Q: The target is the MEDS domain-containing protein from Solirubrobacter, and its sequence is: MDSALESAFPGAACPHVAVLLPTPAEVAPTLASFYALGAKRNGWLFHRSLAGHADTDRASLTAAGLDVAQLEADGRMVFSEIELTISVEDYVHAWEPEFEAALARGFDAAWWARFPIGPDAEIIERSVDYDRAWDDHFHDRPCVSLCLFIVGDLERDHRAAQLALTHDTVLSG
The starting antibody, heavy chain then light chain, each numbered sequentially from its first residue, is: VH: EVQLQQSGAELVKPGASVKLSCTASGFDISEASMHWVKQRPEKGLEWIGRIYKGYGLLKYDPKFQDKATITADTSSNTAYLQLSSLTSEDTAVYYCAGIIEGGDEYWGQGTTLTVSS VL: DIQMTQSPASLSASVGETVTITCRASGNIDDDLAWYQQKQGKSPQLLVYNADNLEDGVPSRFSGSGSGTQYSLKINSLQPEDFGSYYCQHDESGRLTFGGGTKLEIK

Computed backbone of the complex, before any changes:
Amino acid sequence: MDSALESAFPGAACPHVAVLLPTPAEVAPTLASFYALGAKRNGWLFHRSLAGHADTDRASLTAAGLDVAQLEADGRMVFSEIELTISVEDYVHAWEPEFEAALARGFDAAWWARFPIGPDAEIIERSVDYDRAWDDHFHDRPCVSLCLFIVGDLERDHRAAQLALTHDTVLSG
Amino acid sequence: EVQLQQSGAELVKPGASVKLSCTASGFDISEASMHWVKQRPEKGLEWIGRIYKGYGLLKYDPKFQDKATITADTSSNTAYLQLSSLTSEDTAVYYCAGIIEGGDEYWGQGTTLTVSS
Amino acid sequence: DIQMTQSPASLSASVGETVTITCRASGNIDDDLAWYQQKQGKSPQLLVYNADNLEDGVPSRFSGSGSGTQYSLKINSLQPEDFGSYYCQHDESGRLTFGGGTKLEIK
């Protein structure tokens, strides 16, 4: 996984990478590897959590070997909670001041990831809208985006498979 | 081993309320889409609504919006269906079904509700 | 809202026959259609998802087909354990819509 991630993120553009995971157990290790790579490359790390889940996400990443406490203390990692009732506009723009402040502090790019796109059709459809608006707004900005999919969810609902195929690079975990 | 265990049969009077339960083992309901389905013999399967607590999603079929309240308690790993102002039209079997991350789907055994004076 | 019209409402057949159940959507559902089997006194069980994918453990005598607004479930070489009710289902943004059902009875 680590060397595949390094190859997918060669450094210049704002790549949008999908990773297809065999099981949910691979989510935290994959995210930890992504954020570790971002930290190594002078990245500002942004993790989008569902409302009420930021502490669970911190614990999962810590268990997977990422030094979350140190990264947060250094101002290098941020956990941001959202509710899925958030507008597409706010999803994209509410965090822009924080992103700009991070670049002004000298980080080379944002390293941005979110929760896996799950089996529920409403989550899939909302994710399509969020993902497109994110790409449209940030494609020429210094940010790196990672989207996670679980193979069984793609098999169950081909709309999730269609979303995964719209990404610049698709990796198998 | 994954299982959804529903509460036992209920016999209630018209006008009352009832709360049916669905307890999961083998997965965390906060990471599952939990659905409720009503079945009257002559009407087939009717979707009532769904809660996906991990994503904050709650949706009802309009026919059930003033009848049903779906909740979940992650500490007991249990989803609930509360039905209010019961009438004979509410006499049915009620199923819970869960769709978990990875796409697997599980159904409870059903709970029979009888509304009778 | 998408509505699902299932036919026939009931069907009598003998063991060894081939039967076909159909489901029509009121608008294009882009193969987002499932088939469920429900035996008497039991909960529904998923047979087919995405119109034509068999769930693990489902016998190969079951097959789903169709596209757009028209879908079918075919059961080849009907067995005694296949009697029961069958439902199609569409998932529209987390809202599940079931067809009216087909009761399959032994002749």
Structures and binding changes alike are computed here, not measured. The starting design is the first baseline. Consider light-chain Asp31Asn. Does it raise, lower or preserve predicted binding to the target?

A: It preserves it, at about the baseline's predicted level, so the baseline stays as it is. Residue 31 sits in CDR-L1, at the edge of the interface. The aspartate only just reaches the target's His158, and the asparagine does no more. The two side chains are similar in size, and the lost negative charge probably matters little because the contact is so slight.

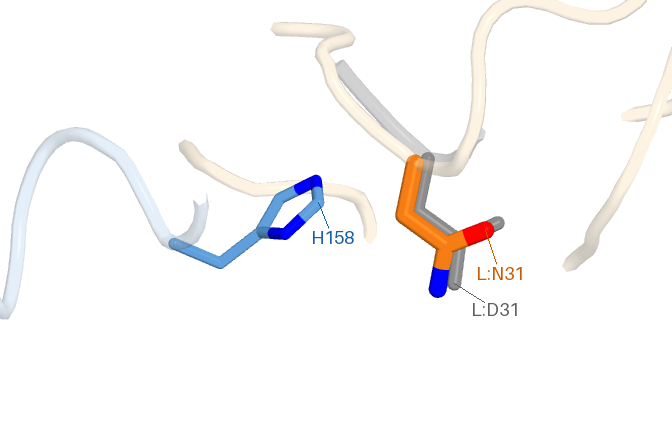
Close-up of light-chain Asp31Asn, with the old side chain in gray, the new one in orange and the target's His158 in blue. Only one of the repeated predictions is pictured each time, with dashes for its possible hydrogen bonds; the discussion ignores those that don't recur across predictions.

Q: Where does the variant carrying heavy-chain Tyr52Ser and Leu57Val together land relative to the baseline?

A: Far below it, by prediction, and neither mutation is kept. Both residues are in CDR-H2. In the baseline, Tyr52 lies against the target's Asp120, while Leu57 covers Leu84, Glu122 and Ile123. The model cannot place the variant reliably, so its new contacts are unknown. Both replacements are smaller, and serine also gives up an aromatic ring, so lost contact surface is a likely reason. The round cannot say which mutation does more harm.

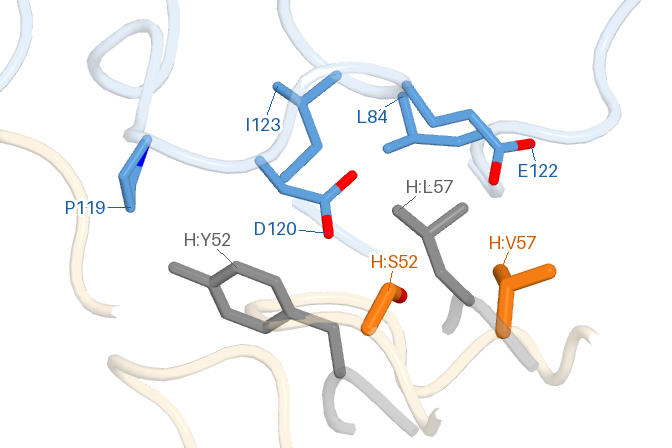
Close-up of heavy-chain Tyr52Ser and Leu57Val, laid onto the earlier design's pose, with the target's Leu84, Pro119, Asp120, Glu122 and Ile123.

Q: I'd welcome your opinion on whether heavy-chain Ile100Phe pushes the predicted affinity up or down.

A: Down, and by a large margin, so isoleucine stays. Ile100 is in CDR-H3, where it makes only light contact with the target's Pro119 and Asp153. With phenylalanine there, the model offers no pose worth trusting. The lost contacts are too small to account for so large a drop. Phenylalanine is bulkier, and it may disturb the loop around it, but the contacts do not show this.

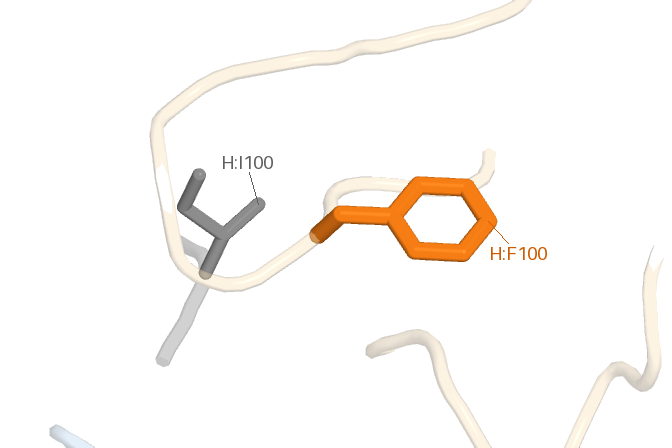
Close-up of heavy-chain Ile100Phe, with no target residue near enough to be drawn.

Q: Help me understand the effect of heavy-chain Tyr55Trp on how well the binder is predicted to recognise the target.

A: Recognition suffers badly, by prediction, and the baseline keeps its tyrosine. Tyr55, in CDR-H2, is a central contact: its ring rests among the target's Leu50, Leu84, Phe115 and Ile123, and its side chain hydrogen-bonds to the backbone of Pro116. Tryptophan is also aromatic, yet the variant's placement is too uncertain to interpret. Since the new side chain is larger, the likeliest problem is that this crowded site has no room for it.

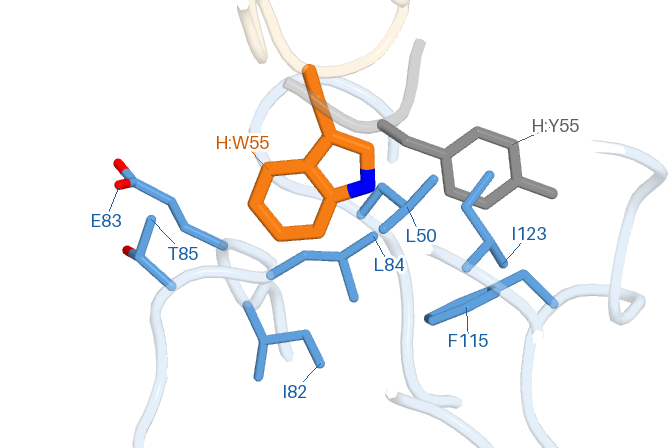
Close-up of heavy-chain Tyr55Trp, laid onto the earlier design's pose, with the target's Leu50, Ile82, Glu83, Leu84, Thr85, Phe115 and Ile123.

Q: Pick the right word for the predicted binding of the heavy-chain Tyr52Phe variant: stronger or weaker?

A: Stronger, so Phe52 joins the baseline. This is the CDR-H2 position that also changed in the serine and valine pair. Tyr52 touches the target's Asp120; Phe52 keeps that contact and adds Ile123. Phenylalanine retains the ring but drops the polar hydroxyl, which probably suits a greasy neighbour like Ile123. Nearby in CDR-H1, Ser30 gains a hydrogen bond to the target's His53, and Glu31 now reaches both Leu50 and His53.

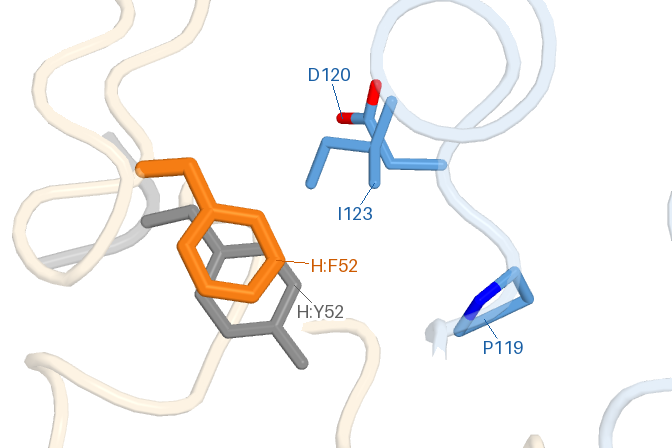
Close-up of heavy-chain Tyr52Phe, with the target's Pro119, Asp120 and Ile123.

Q: My supervisor asked me to check this one: is the heavy-chain Glu101Tyr version predicted to be a better binder than the baseline?

A: Yes, it's the better binder by prediction, and Tyr101 is carried forward. Residue 101 is in CDR-H3. The glutamate lies against the target's Pro24, Pro116 and Ile150, a largely nonpolar setting for a charged side chain. The tyrosine gives up Pro24 but covers Pro116, Gly118, Pro119 and Ile150, and its side chain hydrogen-bonds to the backbone of Pro116 and Gly118. An uncharged aromatic ring that can still hydrogen-bond seems the better match for this loop. Elsewhere, light-chain Asp32 is no longer held close to the target's Asp157, a pairing of like charges.

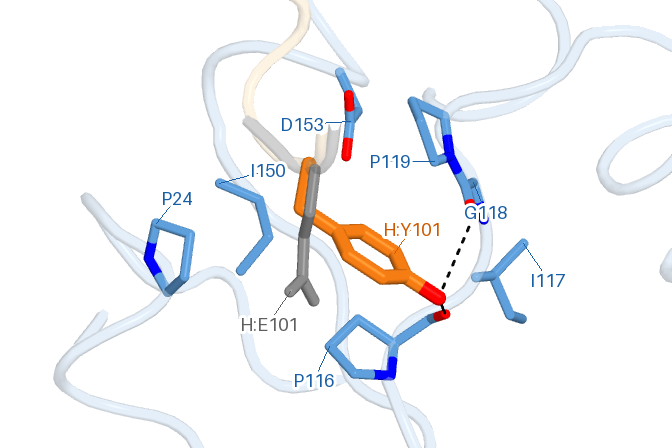
Close-up of heavy-chain Glu101Tyr, with the target's Pro24, Pro116, Ile117, Gly118, Pro119, Ile150 and Asp153.

Q: Next door, consider heavy-chain Gly102Ile. Does it raise, lower or preserve predicted binding?

A: It lowers it severely, so the glycine remains. Gly102, also in CDR-H3, has no side chain to offer; its backbone hydrogen-bonds to the target's Asp153 and Arg156. The isoleucine variant has no dependable predicted placement. A plausible reason is bulk: a large side chain here could keep the backbone from coming close enough to hold those bonds.

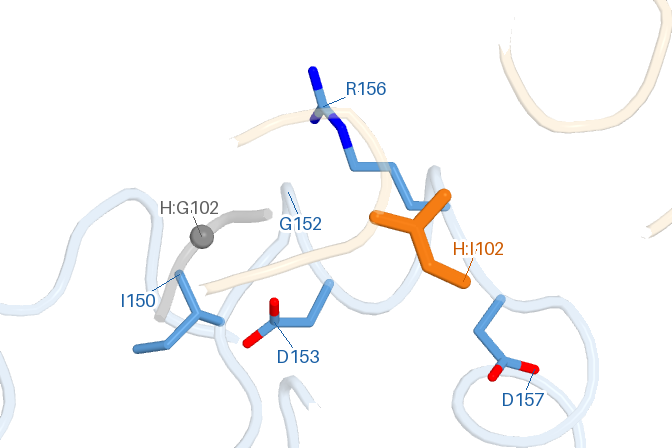
Close-up of heavy-chain Gly102Ile, laid onto the earlier design's pose, with the target's Ile150, Gly152, Asp153, Arg156 and Asp157.

Q: Where does the light-chain Tyr49Ala variant land relative to the baseline?

A: On par, by prediction, and the baseline keeps Tyr49. This framework residue lies beside CDR-L2 in sequence and rests on the target's Arg156. Alanine is much smaller and merely grazes Glu155 and Arg156. Other contacts appear in the variant: heavy-chain Ile99 settles on Arg156, and light-chain Asp30 packs against His158 while its backbone hydrogen-bonds to the same residue. These gains may offset the lost ring.

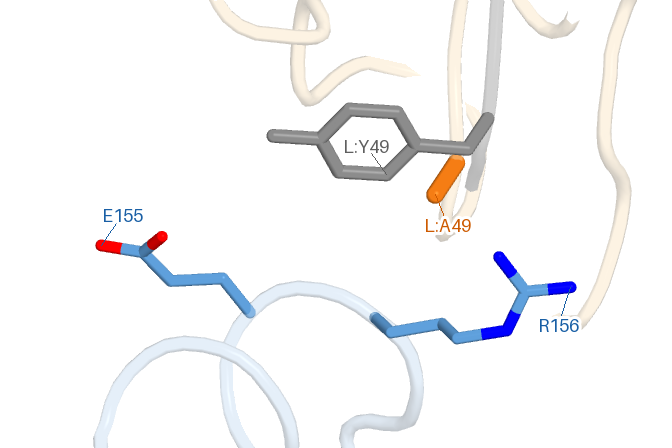
Close-up of light-chain Tyr49Ala, with the target's Glu155 and Arg156.

Q: Does heavy-chain Ser33Tyr push the predicted affinity up or down, in your opinion?

A: Down, and steeply, so Ser33 stays. This CDR-H1 serine is small, sits against the target's Asp120 and hydrogen-bonds to it. Tyrosine could also form a hydrogen bond, but the model finds no convincing pose for it. The simplest inference is size: the space that holds a serine may not hold a tyrosine.

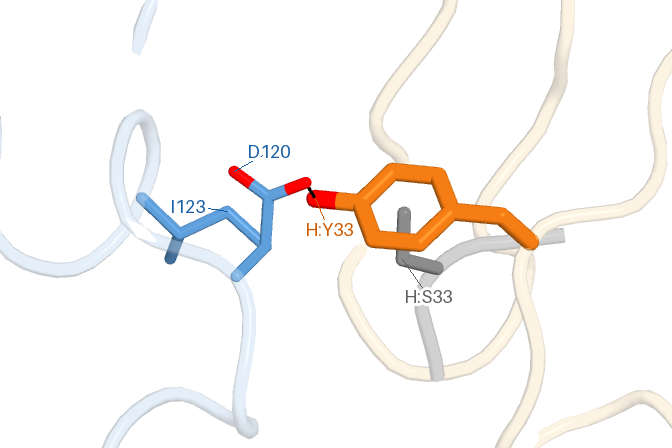
Close-up of heavy-chain Ser33Tyr, with the target's Asp120 and Ile123.

Q: What does light-chain Gly94Asn do to the binder's predicted recognition of the target?

A: Recognition suffers, though the model still places the variant, and the baseline is unchanged. Gly94, in CDR-L3, only skims the target's Asp120, Ala121 and Glu122. The asparagine packs against Asp120 and hydrogen-bonds to it, and light-chain Asn50 gains a hydrogen bond to the backbone of Arg156. On contacts alone this looks like a gain, so they do not explain the predicted loss. It is a useful caution that an added hydrogen bond need not mean stronger predicted binding.

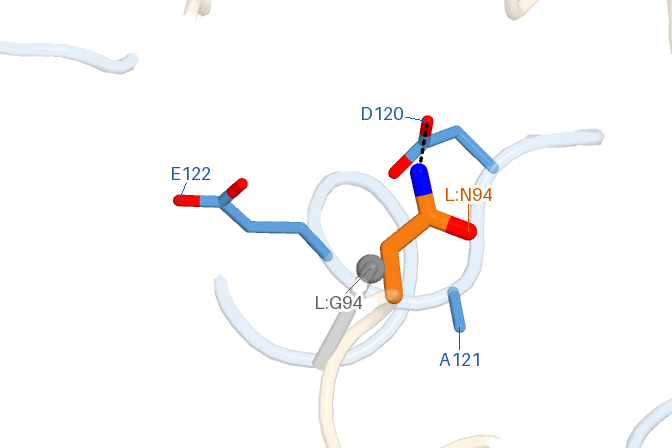
Close-up of light-chain Gly94Asn, with the target's Asp120, Ala121 and Glu122.

Q: Now a pair, heavy-chain Tyr55Phe with light-chain Glu55Asp. Stronger or weaker predicted binding?

A: Neither; about equal, and the baseline keeps both original residues. In CDR-H2, Phe55 still packs on the target's Leu50, Leu84 and Ile123 and adds Ile82, but without the hydroxyl it loses the hydrogen bond to the backbone of Pro116. In CDR-L2, Glu55 has a salt bridge with Arg156, while the shorter aspartate makes no lasting contact. Heavy-chain Tyr101 also loses some contacts, while heavy-chain Ile99 and light-chain Asp30 and Tyr49 gain some. Gains and losses may cancel, but the pair cannot show what either mutation does alone.

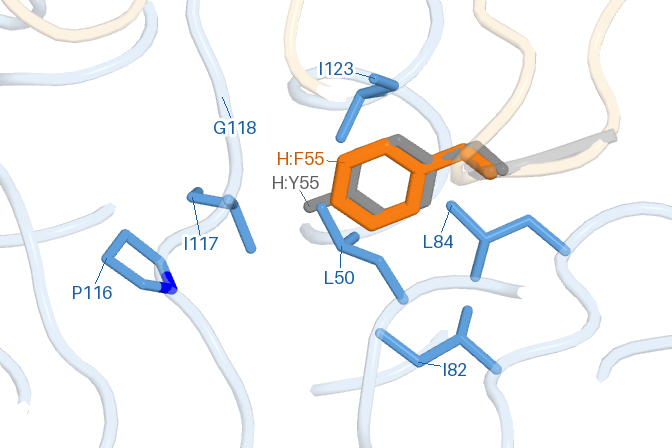
Close-up of heavy-chain Tyr55Phe, with the target's Leu50, Ile82, Leu84, Pro116, Ile117, Gly118 and Ile123.

Q: Another pair for my supervisor: are heavy-chain Glu31Tyr and Gly56Arg together predicted to make a better binder than the baseline?

A: Yes, a better binder by prediction, and both mutations enter the baseline. In CDR-H1, Glu31 touches the target's Leu50 and His53 and hydrogen-bonds to His53. Tyr31 keeps all of that and adds Phe115. In CDR-H2, Gly56 hardly meets Thr85, whereas Arg56 packs on Ala51 and forms a salt bridge with Glu81. An aromatic ring near Phe115 and a positive charge near Glu81 both make chemical sense, but the two arrive together, so the credit cannot be divided.

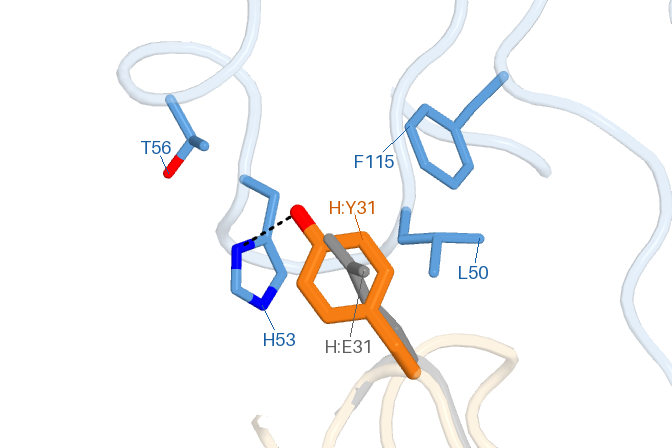
Close-up of heavy-chain Glu31Tyr, with the target's Leu50, His53, Thr56 and Phe115.

Q: Back to CDR-H2: does heavy-chain Tyr55Arg raise, lower or preserve predicted binding?

A: It lowers it, so Tyr55 stays again. In the current baseline, Tyr55 packs on the target's Leu50, Ile82, Leu84, Gly118 and Ile123, and its side chain hydrogen-bonds to the backbone of Pro116 and Gly118. Arg55 keeps Leu50, Ile123 and the Pro116 bond, and reaches Glu83, but loses the rest. It also brings its positive charge close to the target's Arg48, and that repulsion probably contributes to the loss.

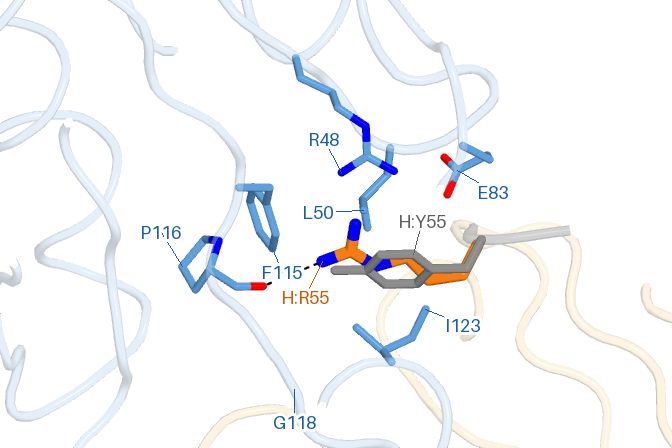
Close-up of heavy-chain Tyr55Arg, with the target's Arg48, Leu50, Glu83, Phe115, Pro116, Gly118 and Ile123.

Q: And where does heavy-chain Gly103Tyr land relative to the baseline?

A: On par, by prediction, so Gly103 is retained. In CDR-H3, the glycine's backbone hydrogen-bonds to the target's Asp153 and Arg156. Tyr103 preserves those bonds, packs on Pro119, Asp153 and Arg156, and hydrogen-bonds through its side chain to the backbone of Ala121. Meanwhile, neighbouring Asp104 loses its salt bridge with Arg156, which may cancel the gain.

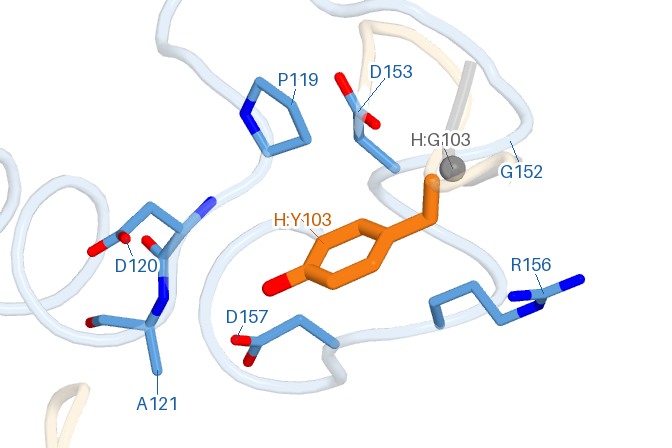
Close-up of heavy-chain Gly103Tyr, with the target's Pro119, Asp120, Ala121, Gly152, Asp153, Arg156 and Asp157.

Q: Which design is the overall best?

A: The baseline with four heavy-chain mutations: Glu31Tyr, Tyr52Phe, Gly56Arg and Glu101Tyr. Its predicted binding is far better than the starting design's, and its modelled interface is confident. The sequences, heavy chain then light chain, are: VH: EVQLQQSGAELVKPGASVKLSCTASGFDISYASMHWVKQRPEKGLEWIGRIFKGYRLLKYDPKFQDKATITADTSSNTAYLQLSSLTSEDTAVYYCAGIIYGGDEYWGQGTTLTVSS VL: DIQMTQSPASLSASVGETVTITCRASGNIDDDLAWYQQKQGKSPQLLVYNADNLEDGVPSRFSGSGSGTQYSLKINSLQPEDFGSYYCQHDESGRLTFGGGTKLEIK

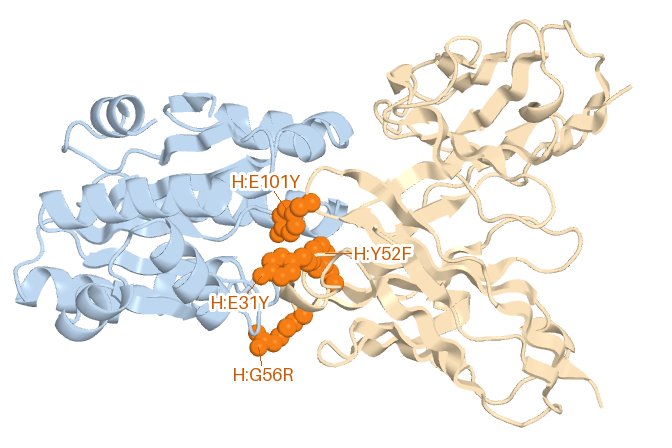
The whole final complex, with the target in pale blue, the binder in pale orange and the side chains that differ from the start as orange spheres.

Q: What, then, does this target want from a binder?

A: The predictions favor aromatic side chains from the heavy chain against the target's nonpolar loops. Tyr101 suits the stretch from Phe115 to Pro119, and Phe52 suits Ile123. Position 55 wants a ring of tyrosine's size: tryptophan and arginine both do worse there, while phenylalanine holds level, though only tested alongside a light-chain change. Tyr31 and Arg56 look favorable as a pair.

Charges should be matched. Heavy-chain Arg50 and Lys59 pair with the target's Asp120 and Glu122, and Arg56 with Glu81. Heavy-chain Asp104 and light-chain Glu55 meet Arg156, and light-chain Asp32 meets Arg159. Most of these pairings are seen in the model rather than tested by mutation.

Keep residues small where the fit seems tight: serine at heavy-chain 33 and glycine at 102. Isoleucine at 100 is also best left alone. Gly103 is more forgiving, since tyrosine is tolerated there. On the light chain, positions 31 and 49 accept the changes tried, but Gly94 is better kept. Above all, the predictions argue against added bulk at the tight sites, positive charge near Arg48, and the assumption that each new contact means stronger predicted binding.